The target, from a beta-glucoside-specific PTS system IIABC component of Bacilli: MGGFIATYLFGIPKDAKEKADNYGKSVQMETIQPTLRVVTTPEFSSSTIASPLEGNVKELSTIEDEVFSSGMLGKGVAIEPDNGDVVSPVAGVVTTVFPTKHAIGLTSDDGVEILIHIGMDTVGLNGEAFESFVKQNDRVKKGDLLVRADLSKIKAAGLSIITPVVITNSDTYRKIIISHGGKISKGQEIITVKA

The starting binder, a 121-residue nanobody: QVQLQESGGGLVQPGGSLRLSCAASGRISSSDDMSWFRQAPGKEREFVAVAKGGNGNTFYADSVQGRFTVSRDDAKNTVYLQMNSLKPEDTAVYYCAIVNLLILSSGDFYWGQGTQVTVSS

Residues are numbered sequentially along each chain, not by an antibody scheme. All structures and binding outcomes here are computational estimates, and none has been measured.

The site centres on the target's hydrophobic V67, in a helix, and M72, in a loop. Binder residues S35, F37, F47 and V50 gather around M72, while F37, F109 and W111 cover V67. Binder R45 forms a salt bridge with target E66, and binder N55 and N57 hydrogen-bond to target D171. Each mutant is compared with its parent, the best design so far.

Q: In the binder's CDR3, F109 rests against target V67. Is the F109→L mutant a weaker or stronger partner?

A: Much weaker, the prediction says, so F109 stays. No reliable binding pose emerges. Leucine is still hydrophobic, but it may cover this patch less well than a broad ring.

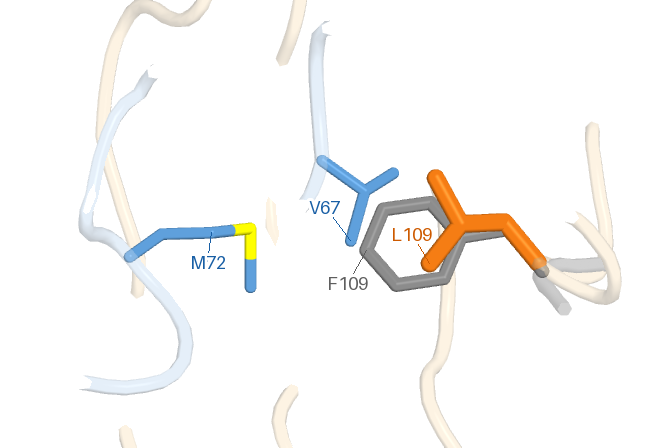
F109→L is overlaid on the parent's pose, with the old side chain gray, the new one orange, and target V67 and M72 blue. These views use one predicted model apiece and draw its polar contacts as dashes; a bond that most other predictions lack is treated as absent in the text.

Q: In CDR2, V50 contacts target M72 and F59 contacts target D171, while CDR3's L104 and S105 have no steady partner. What would you anticipate from V50→Q, F59→Y, L104→Y and S105→Q together?

A: A large predicted decline, and the parent stands. The mutant cannot be placed with confidence. A polar glutamine may suit the methionine poorly, but any of the four mutations could be responsible.

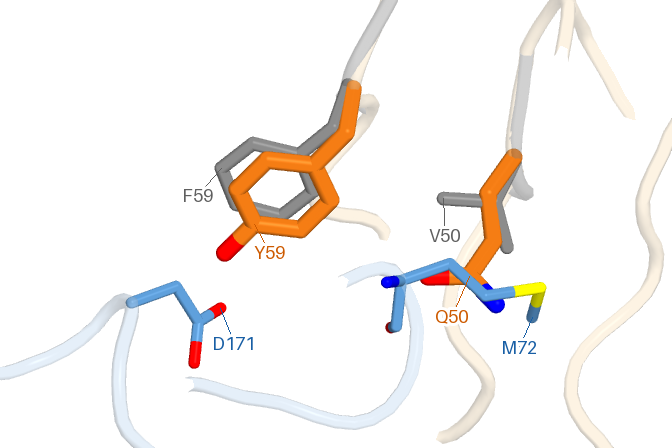
F59→Y and V50→Q are overlaid on the parent's pose beside target M72 and D171.

Q: L102 in CDR3 makes no lasting contact with the target. Which direction does binding move with L102→Y?

A: Upward, as computed, and this mutant becomes the parent. Y102 lies against target T96, and binder D108 gains contact with target V123. The longer aromatic side chain probably reaches surface that leucine misses.

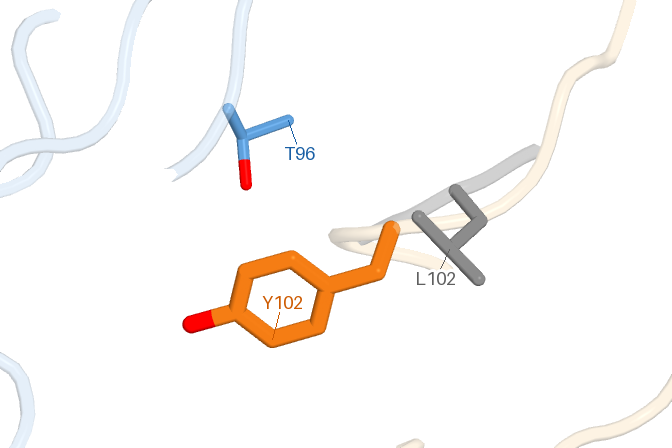
L102→Y is shown with target T96.

Q: D33 in CDR1 grazes target M72 and L73, and N57 in CDR2 hydrogen-bonds to target D171. In CDR3, L101 brushes target T96, F98 and L115, while I103 has no steady contact. Are D33→Y, N57→R, L101→I and I103→R tolerated together?

A: Yes, and predicted affinity improves greatly, so all four carry forward. In a different pose, Y33 lies on target L73, R57 forms salt bridges with target E113 and D171, I101 brushes target F98, and R103 meets target V123. Pairing arginine with two acids plausibly helps, though this mutant cannot apportion the credit.

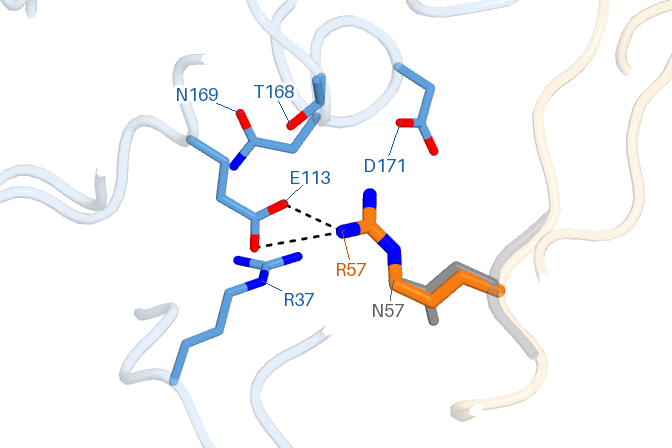
N57→R is shown near target E113 and D171, with the old binder overlaid on the new pose.

Q: N55 in CDR2 now lacks a steady target contact. Would an N55→D mutant bind better or worse than the parent?

A: Worse, by prediction, so N55 stays. The aspartate finds no partner either, the pose shifts, and binder L104 picks up target F68. These contacts do not explain the loss, although extra negative charge may be unwelcome near an acidic site.

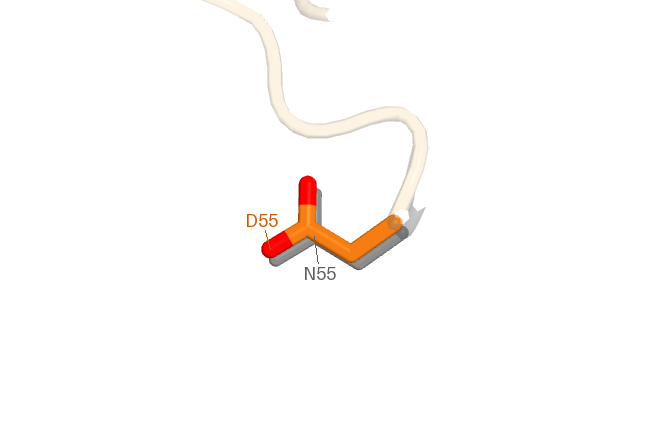
N55→D is shown with the old binder overlaid on the new pose and no target residue close enough to draw.

Q: Binder V50 touches target M72, F59 touches target M72, G74 and D171, and Y102 now sits on target F98. G26 in CDR1 has no steady partner. Does combining G26→S, V50→I, F59→E and Y102→D gain affinity?

A: No, modelled affinity falls sharply, and none is kept. S26 remains unengaged, I50 keeps target M72, E59 sits against the like-charged target D171, and D102 meets target G3. As the pose shifts, binder F37 loses target E66, F47 loses target S70, and S106 switches its hydrogen bonding from target D65 to D121. Losing the Y102 ring is a plausible cause, but its effect is not isolated.

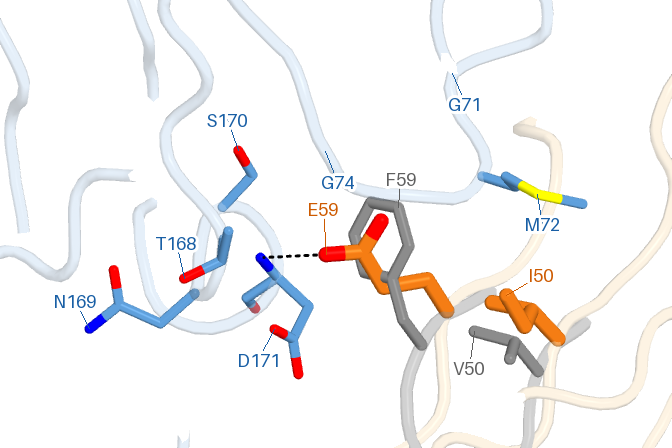
F59→E and V50→I are shown with target M72, G74 and D171.

Q: Binder Y33 leans on target L73. Does Y33→T make a weaker or stronger partner?

A: Far weaker, it appears from the modelling, so tyrosine stays. No convincing pose is found. Threonine keeps a hydroxyl but lacks the ring's reach, which suggests that bulk against L73 matters.

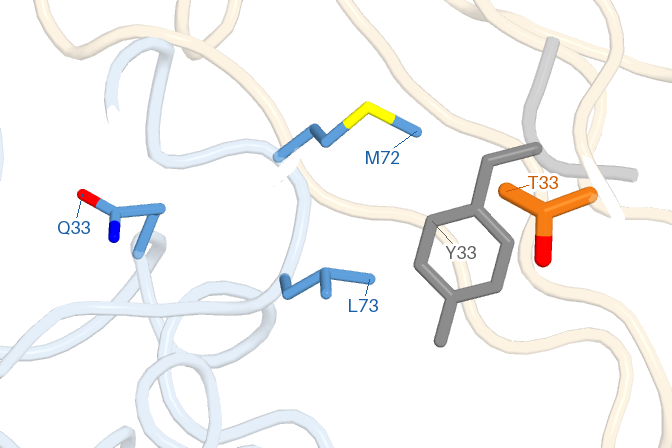
Y33→T is shown with target M72 and L73.

Q: R27 in CDR1 has no regular contact with the target. If you try R27→H, what do you anticipate?

A: Essentially no change in predicted binding, and the parent is retained. The pose shifts, but histidine is equally unengaged, so this side chain probably contributes little.

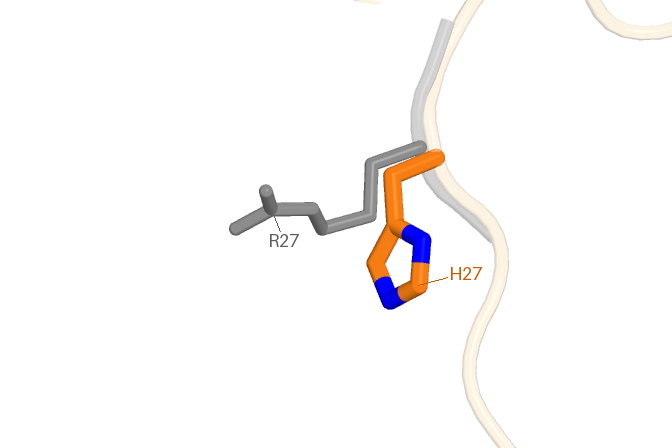
R27→H is shown with the old binder overlaid on the new pose and no target residue within drawing range.

Q: S31, also in CDR1, has no steady partner on the target. Which way does binding move with S31→I?

A: Steeply downward in the prediction, so S31 stays. Isoleucine gains no steady contact, the pose shifts, and binder W111 loses target E66. Local contacts offer no explanation, but a bulky, branched residue might reshape the loop.

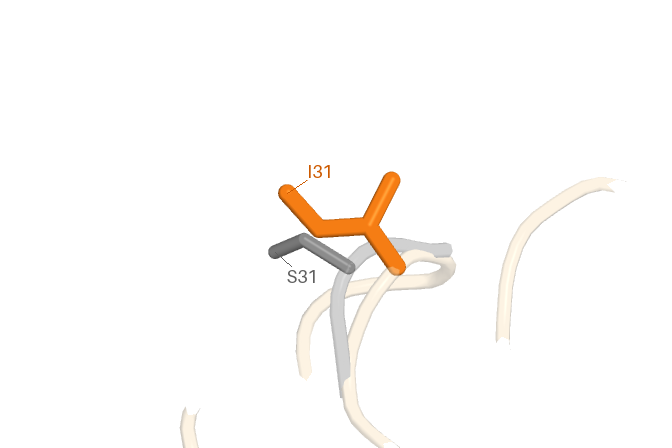
S31→I is shown with the old binder overlaid on the new pose and no target residue near enough to include.

Q: Binder R57 forms salt bridges with target E113 and D171. Is R57→E tolerated without loss of affinity?

A: No, much of the computed affinity is lost, and arginine remains. In a shifted pose, glutamate only grazes target I12. Reversing the charge removes both bridges and probably replaces attraction with repulsion.

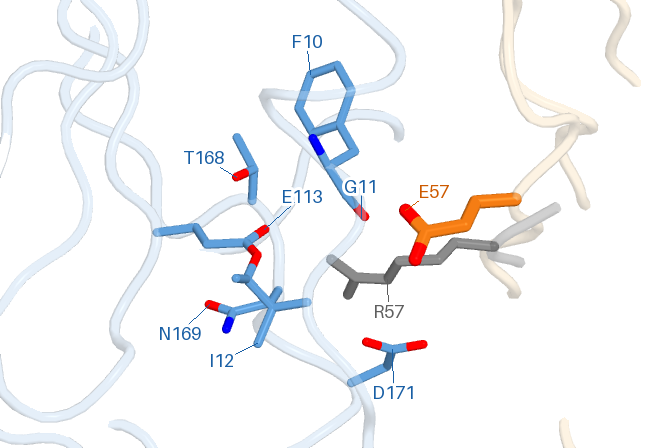
R57→E is shown with target I12, E113 and D171.

Q: Binder Y102 lies against target F98. Suppose you are considering the reversion Y102→L. Does it bind better or worse than the parent?

A: Far worse, by prediction, so Y102 is kept. The mutant has no dependable pose. Tyrosine now beats leucine in two backgrounds, and here its ring likely suits the aromatic F98.

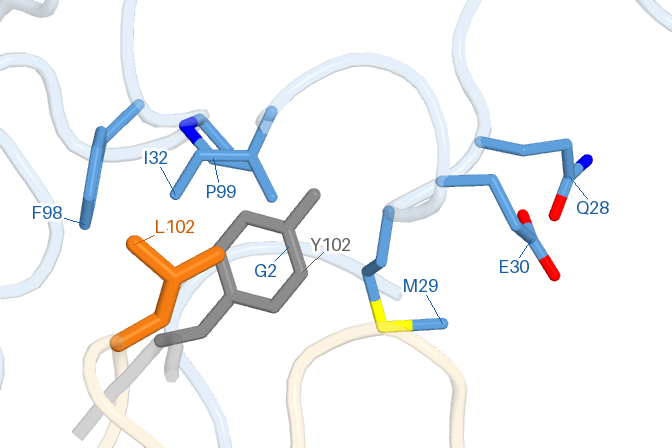
Y102→L is overlaid on the parent's pose near target F98 and P99.

Q: V99 in CDR3 only just reaches target M72. Is V99→I a gain-of-affinity mutation?

A: Yes, predicted affinity improves, making this the new parent. The pose shifts, and isoleucine lightly touches both V67 and M72 on the target. Its extra carbon may fill a little hydrophobic space, though such faint contacts may not explain the whole gain.

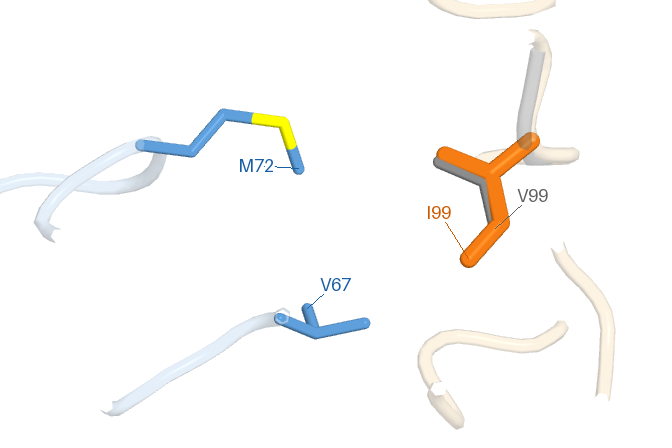
V99→I is shown beside target V67 and M72, with the old binder overlaid on the new pose.

Q: Binder S35 in CDR1 brushes target M72, and F59 contacts target M72, G74 and D171. Binder Y102 covers target F98 and P99, and F109 covers target V67 and M72. Do S35→D, F59→W, Y102→D and F109→I together make a weaker or stronger partner?

A: Much weaker, as modelled, and the parent stands. No trustworthy pose remains to inspect. Removing two rings and adding two acids near hydrophobic surface probably hurts, but the blame cannot be divided.

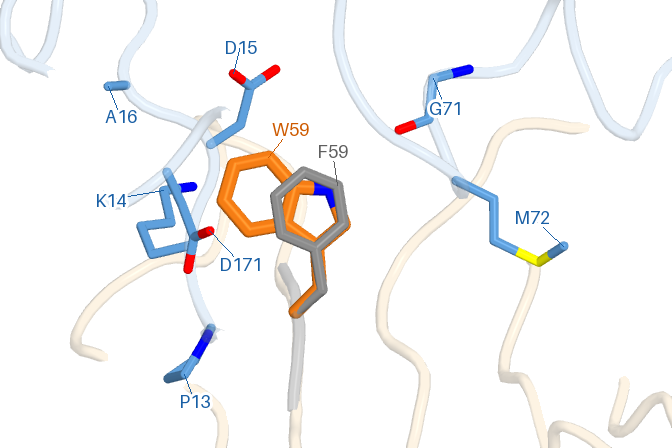
F59→W is overlaid on the parent's pose near target G71, M72 and D171.

Q: Binder R57 now bridges to target E113 and touches G11 and I12, while F59 meets target M72, G74 and D171. Binder R103 rests on target V123, and L104 on target F10, V67 and H117. What do you expect from R57→S, F59→I, R103→L and L104→V?

A: A steep decline in computed binding, so none carries forward. S57 hydrogen-bonds to target D171, I59 meets target L73 and D171, L103 meets target A16, K17 and V123, and V104 meets target V67 and F68. The shifted pose brings binder I99 onto target M72 and Y102 onto target T96. However, binder Y33 and I101 lose target F10, and S105 loses its hydrogen bond to target D121. The new contacts seemingly cannot replace the salt bridge and the packing around F10.

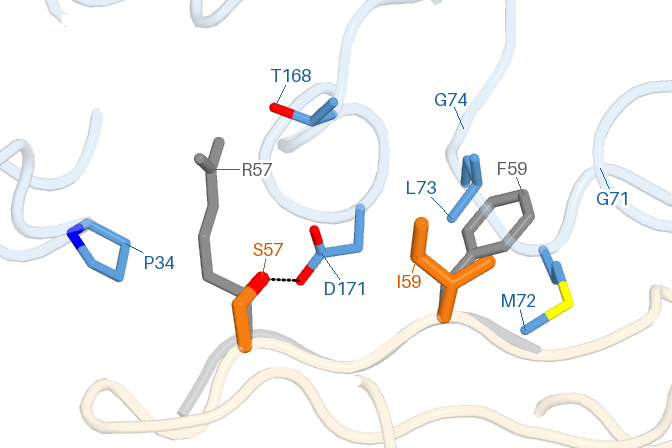
F59→I and R57→S are shown near target M72, L73 and D171, with the old binder overlaid on the new pose.

Q: Binder F59 lies across target M72, G74 and D171. Which direction does binding move with F59→D?

A: Predicted binding stays about flat, and the parent is retained. D59 sits against target D171 despite their like charges, binder F47 gains target G71, and I101 loses target F10. The ring appears dispensable, and an acid here is unlikely on its own to explain the earlier loss with F59→E.

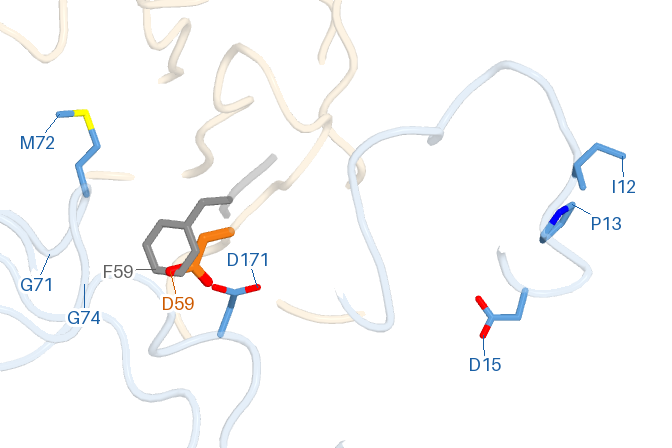
F59→D is shown with target M72, G74 and D171.

The best design overall is this one: QVQLQESGGGLVQPGGSLRLSCAASGRISSSDYMSWFRQAPGKEREFVAVAKGGNGRTFYADSVQGRFTVSRDDAKNTVYLQMNSLKPEDTAVYYCAIINIYRLSSGDFYWGQGTQVTVSS

It carries D33→Y, N57→R, V99→I, L101→I, L102→Y and I103→R. It is predicted to bind far better than the starting nanobody, through a confidently modelled interface.

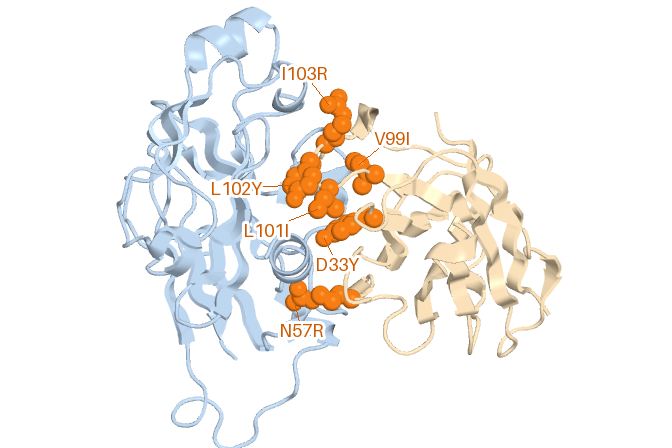
The final complex shows the target in pale blue and the binder in pale orange, with side chains that differ from the start as orange spheres.

The predictions favor a binder that covers the target's V67, M72 and L73 with hydrophobic side chains and offers positive charge to the nearby acids. Single mutants give the firmest support to aromatic rings at binder positions 33 and 109, tyrosine at 102 against target F98 and P99, isoleucine at 99, and arginine at 57 facing target E113.

Other contacts appear in the model but are not tested singly. Binder F37, F47 and V50 surround target M72, R45 pairs with target E66, I101 and L104 cover target F10, and R103 rests on target V123. Binder S105 and S106 hydrogen-bond to target D121 and D65, respectively.

The predictions disfavor replacing the rings at binder positions 33, 102 or 109 with smaller side chains, placing an acid at 55 or 57, and putting isoleucine at 31, even though that position has no steady target contact. They leave room for histidine at 27 and aspartate at 59, so the cost of a negative charge depends on where it sits.